The target is a stress responsive alpha-beta barrel domain protein from Verrucomicrobiota: MLTHTVIFRTRRADKVALIREGLETLRNIEGVAFFHCGEPAPSPRPVVDDFFDCALVVAFEDDEAGLKRYSEHPIHVKFVEDYLKPAEGKLLVYDIKNFQK

The starting antibody Fv, with each chain numbered sequentially: VH: DVQLQESGPSLVKPSQTLSLTCSVTGDSIIISIWSWIRKFPGNRLEYMGYVDEDGDTYYNPSLKSRISITRDTSKNQYYLDLNSVTTEDTATYYCANQGGDYWGQGTLVTVSA VL: DIVLTQSPATLSVTPGNSVSLSCRASQSVSTKLHWYQQKSHESPRLLIKAANVLMSGIPSRFSGSGSGTDFTLSINSVETEDFGMYFCQQYYDLPWTFGGGTKLEIK

In silico complex, binder last:
């Protein structure tokens, strides 16, 4: 399984609104094992980095093949062009696979 | 624990550059966003700007032409330069992390002829 | 810029009584608002993050509420160490801004 996690830091309210709208469109991409997007859950714990604007987590049972299919999906291509690029925000991306045996 | 300490001159002449250092201990500056904030006489606070994890900066538009924030990751320090100061720049200057849980003790800078 | 208006400017209270401090934003800031305490000759101290999250080490007599444009900091049974300045700060939109402060003083 591959889990694809993206943290968005856009800083400006109109840019956050734009990314948030775009993330909801990604929810319509089929063939994923899990999809969640949302905003920070604030925490008083110093180890928790809750200073970002929004995030998504998506998972694929077929690892890199699933990520490629997701990334090339027409909805995802439109997300990049109509939401991500115009927002001009920063991304932090973590891709996680099962421990090797 | 994380600690921040401002250092620099307490007196600067008009038209000169105000330069301050923030020394950070207990954590690395490459993992967070670091701010400069000042408090004017009369208790008005102003957010000046930040340097982020990638070394990119934001400057308050009220200061954008005069302010520069830089960092030295090898020294775990970040810096404020404020150009062309006037007496209106007299304030207590703080360094802080973006979350607001860690602040330096503050340094009073007086701009006077 | 988002303007934060704090009221009252000064609040006189007898220790043991409870108080509420107001912060109003010129436009919605969602829940992206912090509360700070600052005593004389000290640095600001974060009390409440994100409108209502009490920071570790802050006494439970402090609480925050509100969202959008109207926010309240409440102090139940004020103690003598609570006197000082209180500031709200929004981090919803750049530039991030502070309120003008409320001075809490002994009656």
């Amino acid at each position: 399984m591959l889990t694809h996690t993206v943290i968005f830091r856009t800083r400006r309210a109109d840019k956050v609104a734009l990314i948030r709208e775009g993330l909801e469109t990604l929810r319509n991409i089929e063939g994923v094992a899990f999809f969640h997007c949302g905003e920070p859950a604030p925490s008083p714990r110093p180890v928790v980095d809750d200073f970002f604007d929004c995030a998504l987590v998506v998972a694929f049972e077929d690892d890199e093949a699933g990520l490629k299919r997701y990334s090339e999906h027409p909805i995802h291509v439109k997300f990049v062009e109509d939401y991500l690029k115009p927002a001009e925000g920063k991304l932090l991306v973590y891709d996680i696979k099962n421990f090797q045996k | 624990d994380v600690q921040l300490q401002e250092s620099g001159p307490s007196l600067v002449k008009p038209s000169q550059t105000l330069s301050l250092t923030c020394s950070v201990t207990g954590d690395s500056i490459i993992i967070s966003i670091w701010s400069w904030i000042r408090k004017f006489p009369g208790n008005r606070l102003e957010y000046m700007g930040y340097v982020d994890e990638d070394g990119d900066t934001y400057y308050n538009p009220s200061l954008k032409s005069r302010i520069s924030i830089t960092r030295d990751t090898s020294k775990n320090q970040y810096y404020l330069d404020l150009n062309s100061v006037t007496t209106e720049d007299t304030a207590t200057y703080y360094c802080a992390n973006q979350g607001g849980d860690y602040w330096g003790q503050g340094t009073l800078v007086t701009v006077s002829a | 810029d988002i303007v934060l208006t704090q009221s009252p400017a000064t609040l006189s209270v007898t220790p043991g009584n409870s108080v509420s401090l107001s912060c109003r934003a010129s436009q919605s800031v969602s829940t992206k608002l912090h509360w700070y305490q600052q005593k004389s000759h000290e640095s600001p101290r974060l009390l409440i993050k994100a409108a209502n999250v009490l920071m570790s080490g802050i006494p439970s007599r402090f609480s925050g509420s509100g969202s959008g444009t109207d926010f309240t900091l409440s102090i139940n049974s004020v103690e003598t160490e609570d006197f000082g300045m209180y500031f709200c700060q929004q981090y919803y939109d750049l530039p991030w801004t502070f309120g003008g402060g409320t001075k809490l003083e002994i009656k």

All complexes here are modeled, and the binding outcomes are predictions drawn from them, not measurements.

## Design 1

Problem: Heavy-chain D54 forms a salt bridge with target K90, light-chain S56 grazes target P44, and light-chain D93 hydrogen-bonds to the backbone of target A13. After D54Q, S56L and D93Q, does the antibody bind more or less avidly?

Solution: Less avidly, the prediction suggests. No reliable bound arrangement emerges, so new contacts cannot explain the result. Losing either aspartate may contribute.

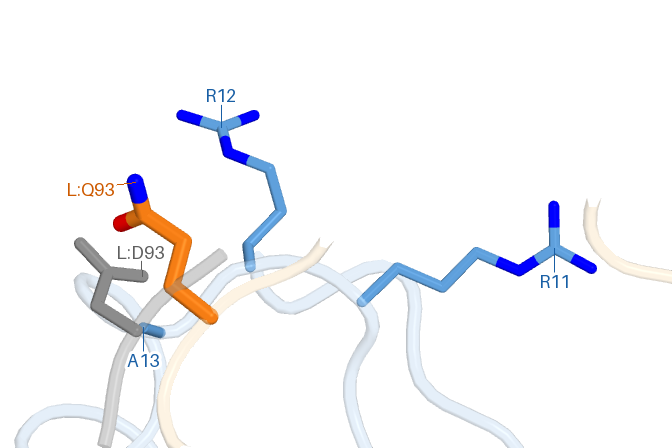
Light-chain D93Q near target R11, R12 and A13, with the old side chain gray, the new one orange and target residues blue. The close-ups each come from a single predicted structure, whose polar contacts are dashed; the text goes by what most predictions agree on, which may be fewer bonds.

## Design 2

Problem: Light-chain L54 only brushes target P44. Would L54V be a gain or a loss for binding?

Solution: Neither, as modeled. Valine is just as peripheral, which probably explains the indifference. The starting antibody remains the running best.

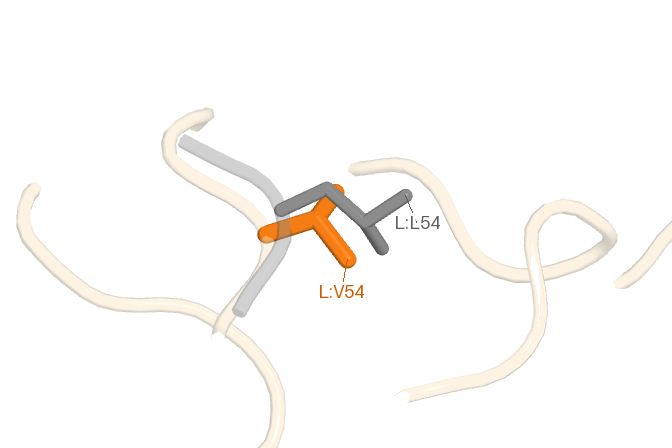
Light-chain L54V, with no target residue close enough to draw.

## Design 3

Problem: Heavy-chain Q98 and light-chain W96 both rest against target F51. With Q98A and W96F, would the complex be more or less stable?

Solution: More stable, by prediction, and both swaps carry forward. Both new residues still touch F51. Heavy-chain I33 gains contact with target R9, while heavy-chain Y50 loses its hydrogen bond to target R11. The smaller pair may let F51 settle more comfortably.

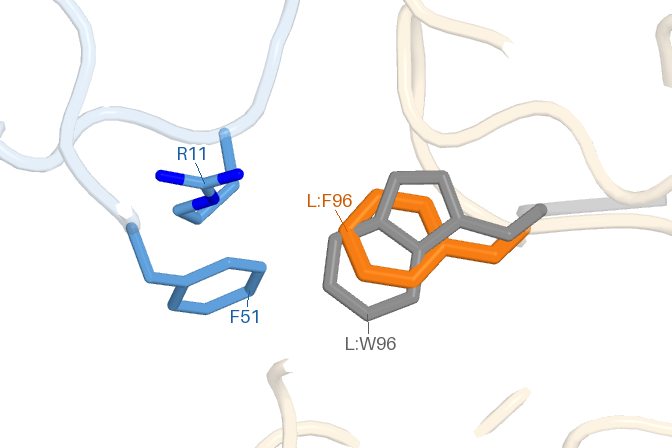
Light-chain W96F beside target R11 and F51.

## Design 4

Problem: Heavy-chain D56 salt-bridges target K90, and light-chain D93 bonds to target A13's backbone. Does the variant with D56E and D93Y bind more tightly than the running best?

Solution: No; predicted binding is far weaker. The modeled placement is too uncertain to show new contacts or a cause.

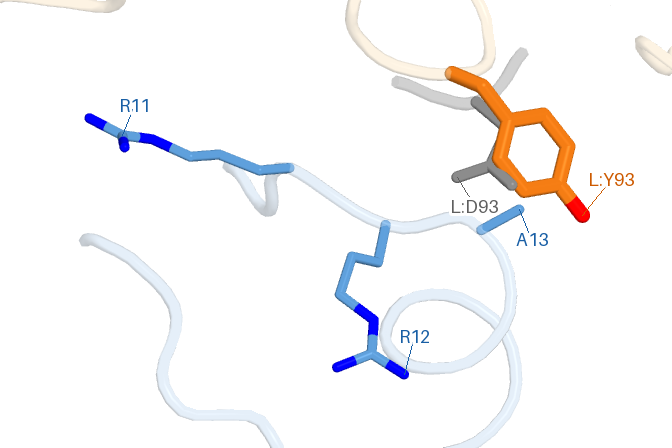
Light-chain D93Y near target R11, R12 and A13.

## Design 5

Problem: Light-chain A50 touches target P42, while light-chain Y92 and D93 lie against target A13. After A50D, Y92K and D93F, is binding more or less avid?

Solution: Less avid, as computed. F93 contacts target R12, A13 and V16 but lacks the backbone hydrogen bond, and K92 scarcely reaches the target. The new light-chain D50 sits near the target's own D50, where repulsion probably adds to the cost.

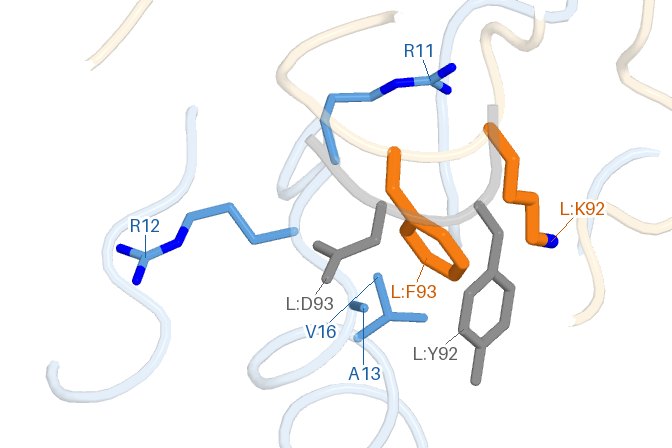
Light-chain D93F and Y92K with target R11, R12, A13 and V16.

## Design 6

Problem: Heavy-chain S32, W34 and D101 make no lasting target contact. Would S32H, W34L and D101S be a gain or a loss?

Solution: A large predicted gain, and all three join the running best. H32 hydrogen-bonds to target D49, heavy-chain S101 and Y102 meet target P46, and heavy-chain D52 adds a salt bridge to target R9. L34 still makes no consistent contact. The broader interface probably helps, though no single swap can be credited.

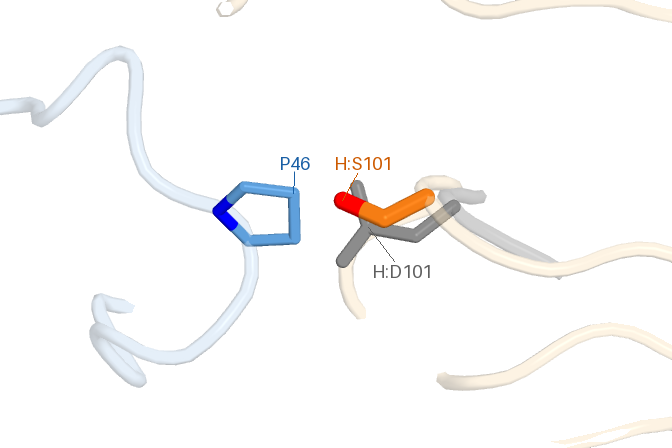
Heavy-chain D101S beside target P46.

## Design 7

Problem: Light-chain framework residue K49 salt-bridges target D50 and bonds to target S43's backbone, while light-chain V53 covers target P42 through P44. Would K49Q and V53L make the complex more or less stable?

Solution: Less stable, as modeled. Leucine keeps valine's contacts and glutamine keeps the hydrogen bond, but the salt bridge disappears, a likely source of the loss.

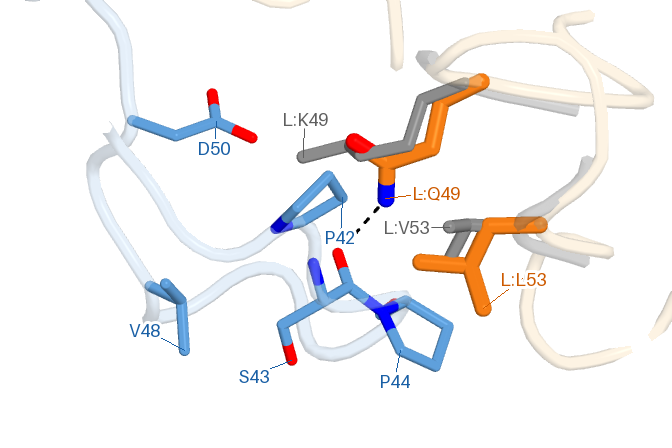
Light-chain K49Q and V53L with target P42, S43, P44 and D50.

## Design 8

Problem: Light-chain Y91, in CDR-L3, hardly reaches target R11. Does the Y91D variant bind more tightly than the running best?

Solution: Yes, it is predicted to, and the swap is kept. Aspartate forms a salt bridge with R11, apparently giving the arginine a charged partner that tyrosine cannot supply. Heavy-chain Y50 also gains contact with target F51.

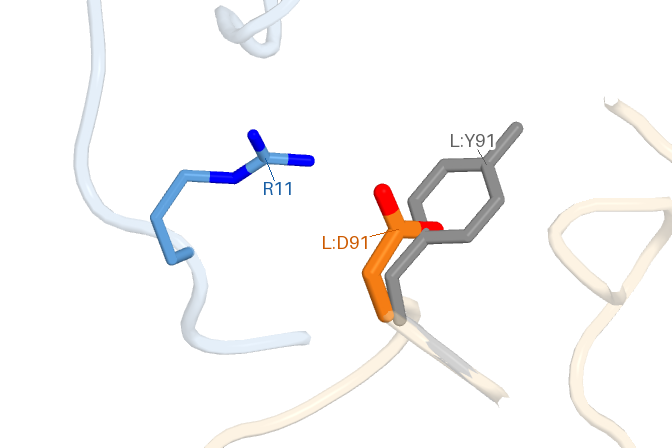
Light-chain Y91D beside target R11.

## Design 9

Problem: Heavy-chain A98 touches target F51, and light-chain M55 touches target P44. After A98Y and M55W, does the antibody bind more or less avidly?

Solution: Far less avidly, by prediction. Y98 adds a hydrogen bond to target R11 and W55 reaches target P46, but heavy-chain S101 and Y102 lose that proline. The bulky rings may displace more useful contacts than they create.

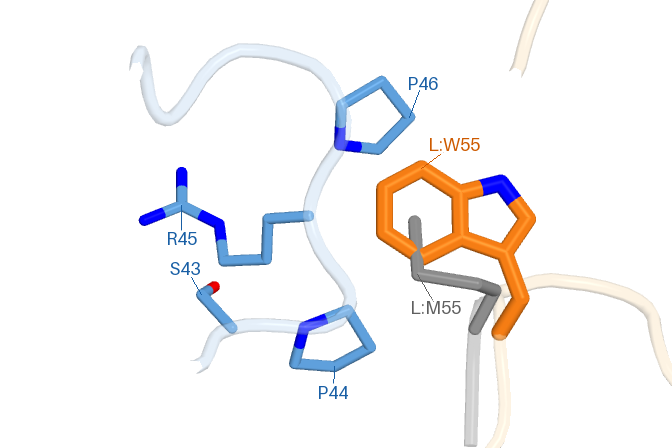
Light-chain M55W along target S43, P44, R45 and P46.

## Design 10

Problem: In the light chain, L54 skims target P44, Y92 meets target A13, and F96 lies against target R11 and F51. Would L54F, Y92L and F96N be a gain or a loss?

Solution: A computed loss. Positions 54 and 92 keep their contacts, whereas N96 has no consistent partner. Removing the ring beside F51 is the likeliest cause.

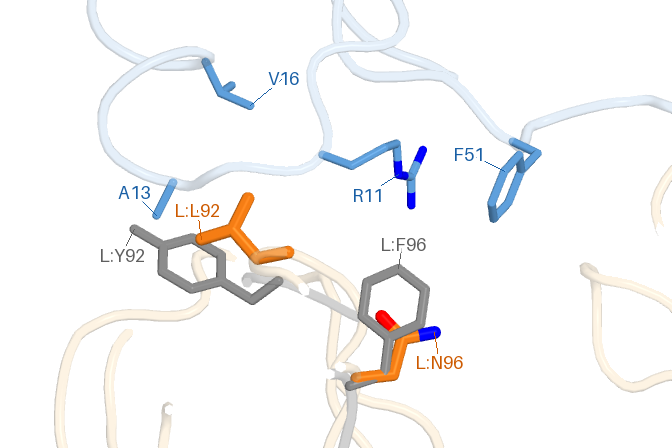
Light-chain Y92L and F96N with target R11, A13 and F51.

## Design 11

Problem: Heavy-chain I33 rests on target R9 and F51, and heavy-chain D54 pairs with target K90. With I33Y and D54R, would the complex be more or less stable?

Solution: Much less stable, as predicted. Y33 hydrogen-bonds to target R9 and D49, but R54 gives up the salt bridge and brings positive charge near R9. The charge reversal plausibly outweighs the new bonds, though tyrosine's bulk may also hurt.

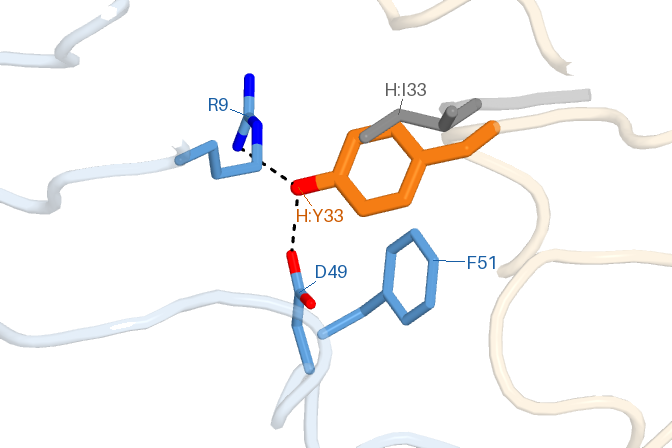
Heavy-chain I33Y among target R9, D49 and F51.

## Design 12

Problem: Heavy-chain D52, in CDR-H2, salt-bridges target R9 and K90. Does the D52E variant bind more tightly than the running best?

Solution: No; modeled binding is weaker. Glutamate keeps both bridges, but neighboring heavy-chain E53 loses its own to R9. The extra length seems to disturb the acidic cluster even with the charge preserved.

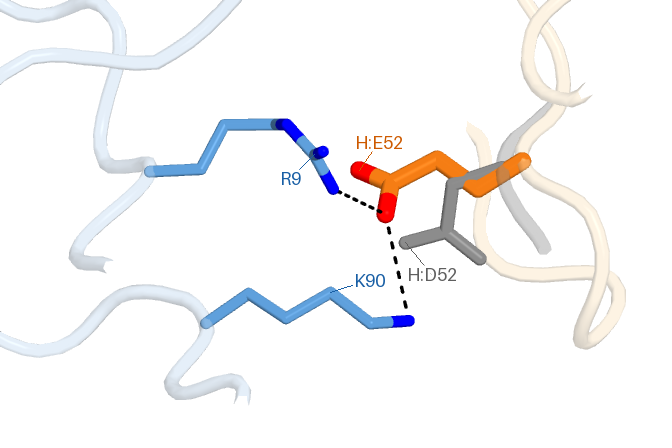
Heavy-chain D52E with target R9 and K90.

## Design 13

Problem: Heavy-chain Y50 contacts target F51, and light-chain D91 pairs with target R11. After Y50K and D91P, is binding more or less avid?

Solution: Far less avid, the prediction says. K50 has no stable target contact, and P91 holds R11 through a backbone hydrogen bond instead. Losing both aromatic packing and a salt bridge probably explains the drop.

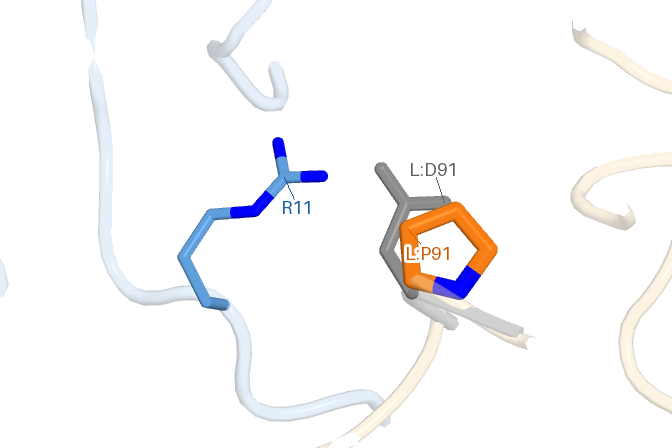
Light-chain D91P beside target R11.

## Design 14

Problem: Heavy-chain I33 and A98 both touch target F51, and I33 also meets target R9. Would I33E and A98Y be a gain or a loss?

Solution: A large predicted loss. E33 loses contact with R9. Y98 hydrogen-bonds to target R11, while light-chain D91 and L94 lose their bonds to it. Both designs containing Y98 fare badly, suggesting crowding, although neither tests it alone.

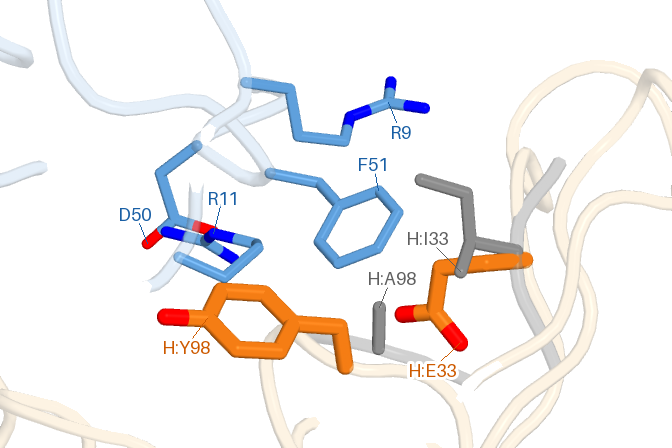
Heavy-chain A98Y and I33E with target R9, R11, D50 and F51.

## Design 15

Problem: In the running best, heavy-chain H32 only grazes target D49, while light-chain D91 salt-bridges target R11. Would the reversions H32S and D91Y make the complex more or less stable?

Solution: Less stable, as computed. S32 grazes D49 much as histidine does, but Y91 forfeits the salt bridge. That is probably the main cost, mirroring design 8.

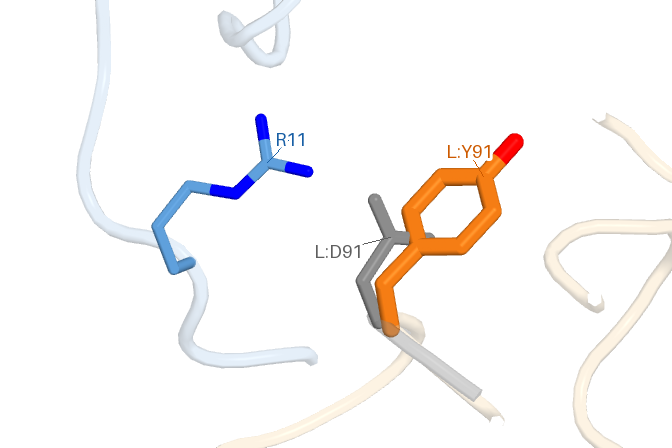
Light-chain D91Y beside target R11.

## What the target wants

The best overall is design 8: VH: DVQLQESGPSLVKPSQTLSLTCSVTGDSIIIHILSWIRKFPGNRLEYMGYVDEDGDTYYNPSLKSRISITRDTSKNQYYLDLNSVTTEDTATYYCANAGGSYWGQGTLVTVSA VL: DIVLTQSPATLSVTPGNSVSLSCRASQSVSTKLHWYQQKSHESPRLLIKAANVLMSGIPSRFSGSGSGTDFTLSINSVETEDFGMYFCQQDYDLPFTFGGGTKLEIK

It carries heavy-chain S32H, W34L, Q98A and D101S with light-chain Y91D and W96F, and is predicted to bind far better than the starting antibody.

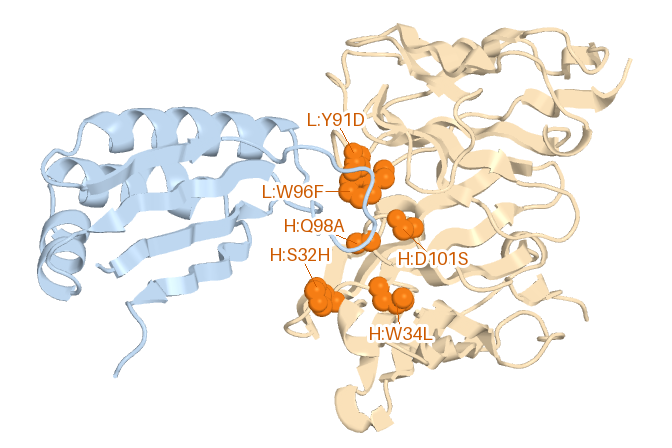
The final complex, with the target pale blue, the binder pale orange and side chains changed from the start as orange spheres.

The predictions favor matched charges. Heavy-chain D52, E53, D54 and D56 form an acidic patch facing target R9 and K90, light-chain D91 pairs with target R11, and light-chain K49 pairs with target D50. Single swaps support aspartate at light-chain 91 and heavy-chain 52; the other preferences rest on contacts and combined swaps.

Around target F51, they favor moderate hydrophobic bulk: isoleucine at heavy-chain 33, a small residue at heavy-chain 98, and aromatic rings at heavy-chain 50 and light-chain 96. The target's proline-rich loop, P42 to P46, suits uncharged partners in light-chain A50, V53 and M55 and heavy-chain S101 and Y102. Light-chain D93 holds target A13's backbone, and every design replacing it fares worse.

The predictions disfavor placing like charges together, lengthening heavy-chain D52, and adding large rings whose new contacts come at the expense of existing ones.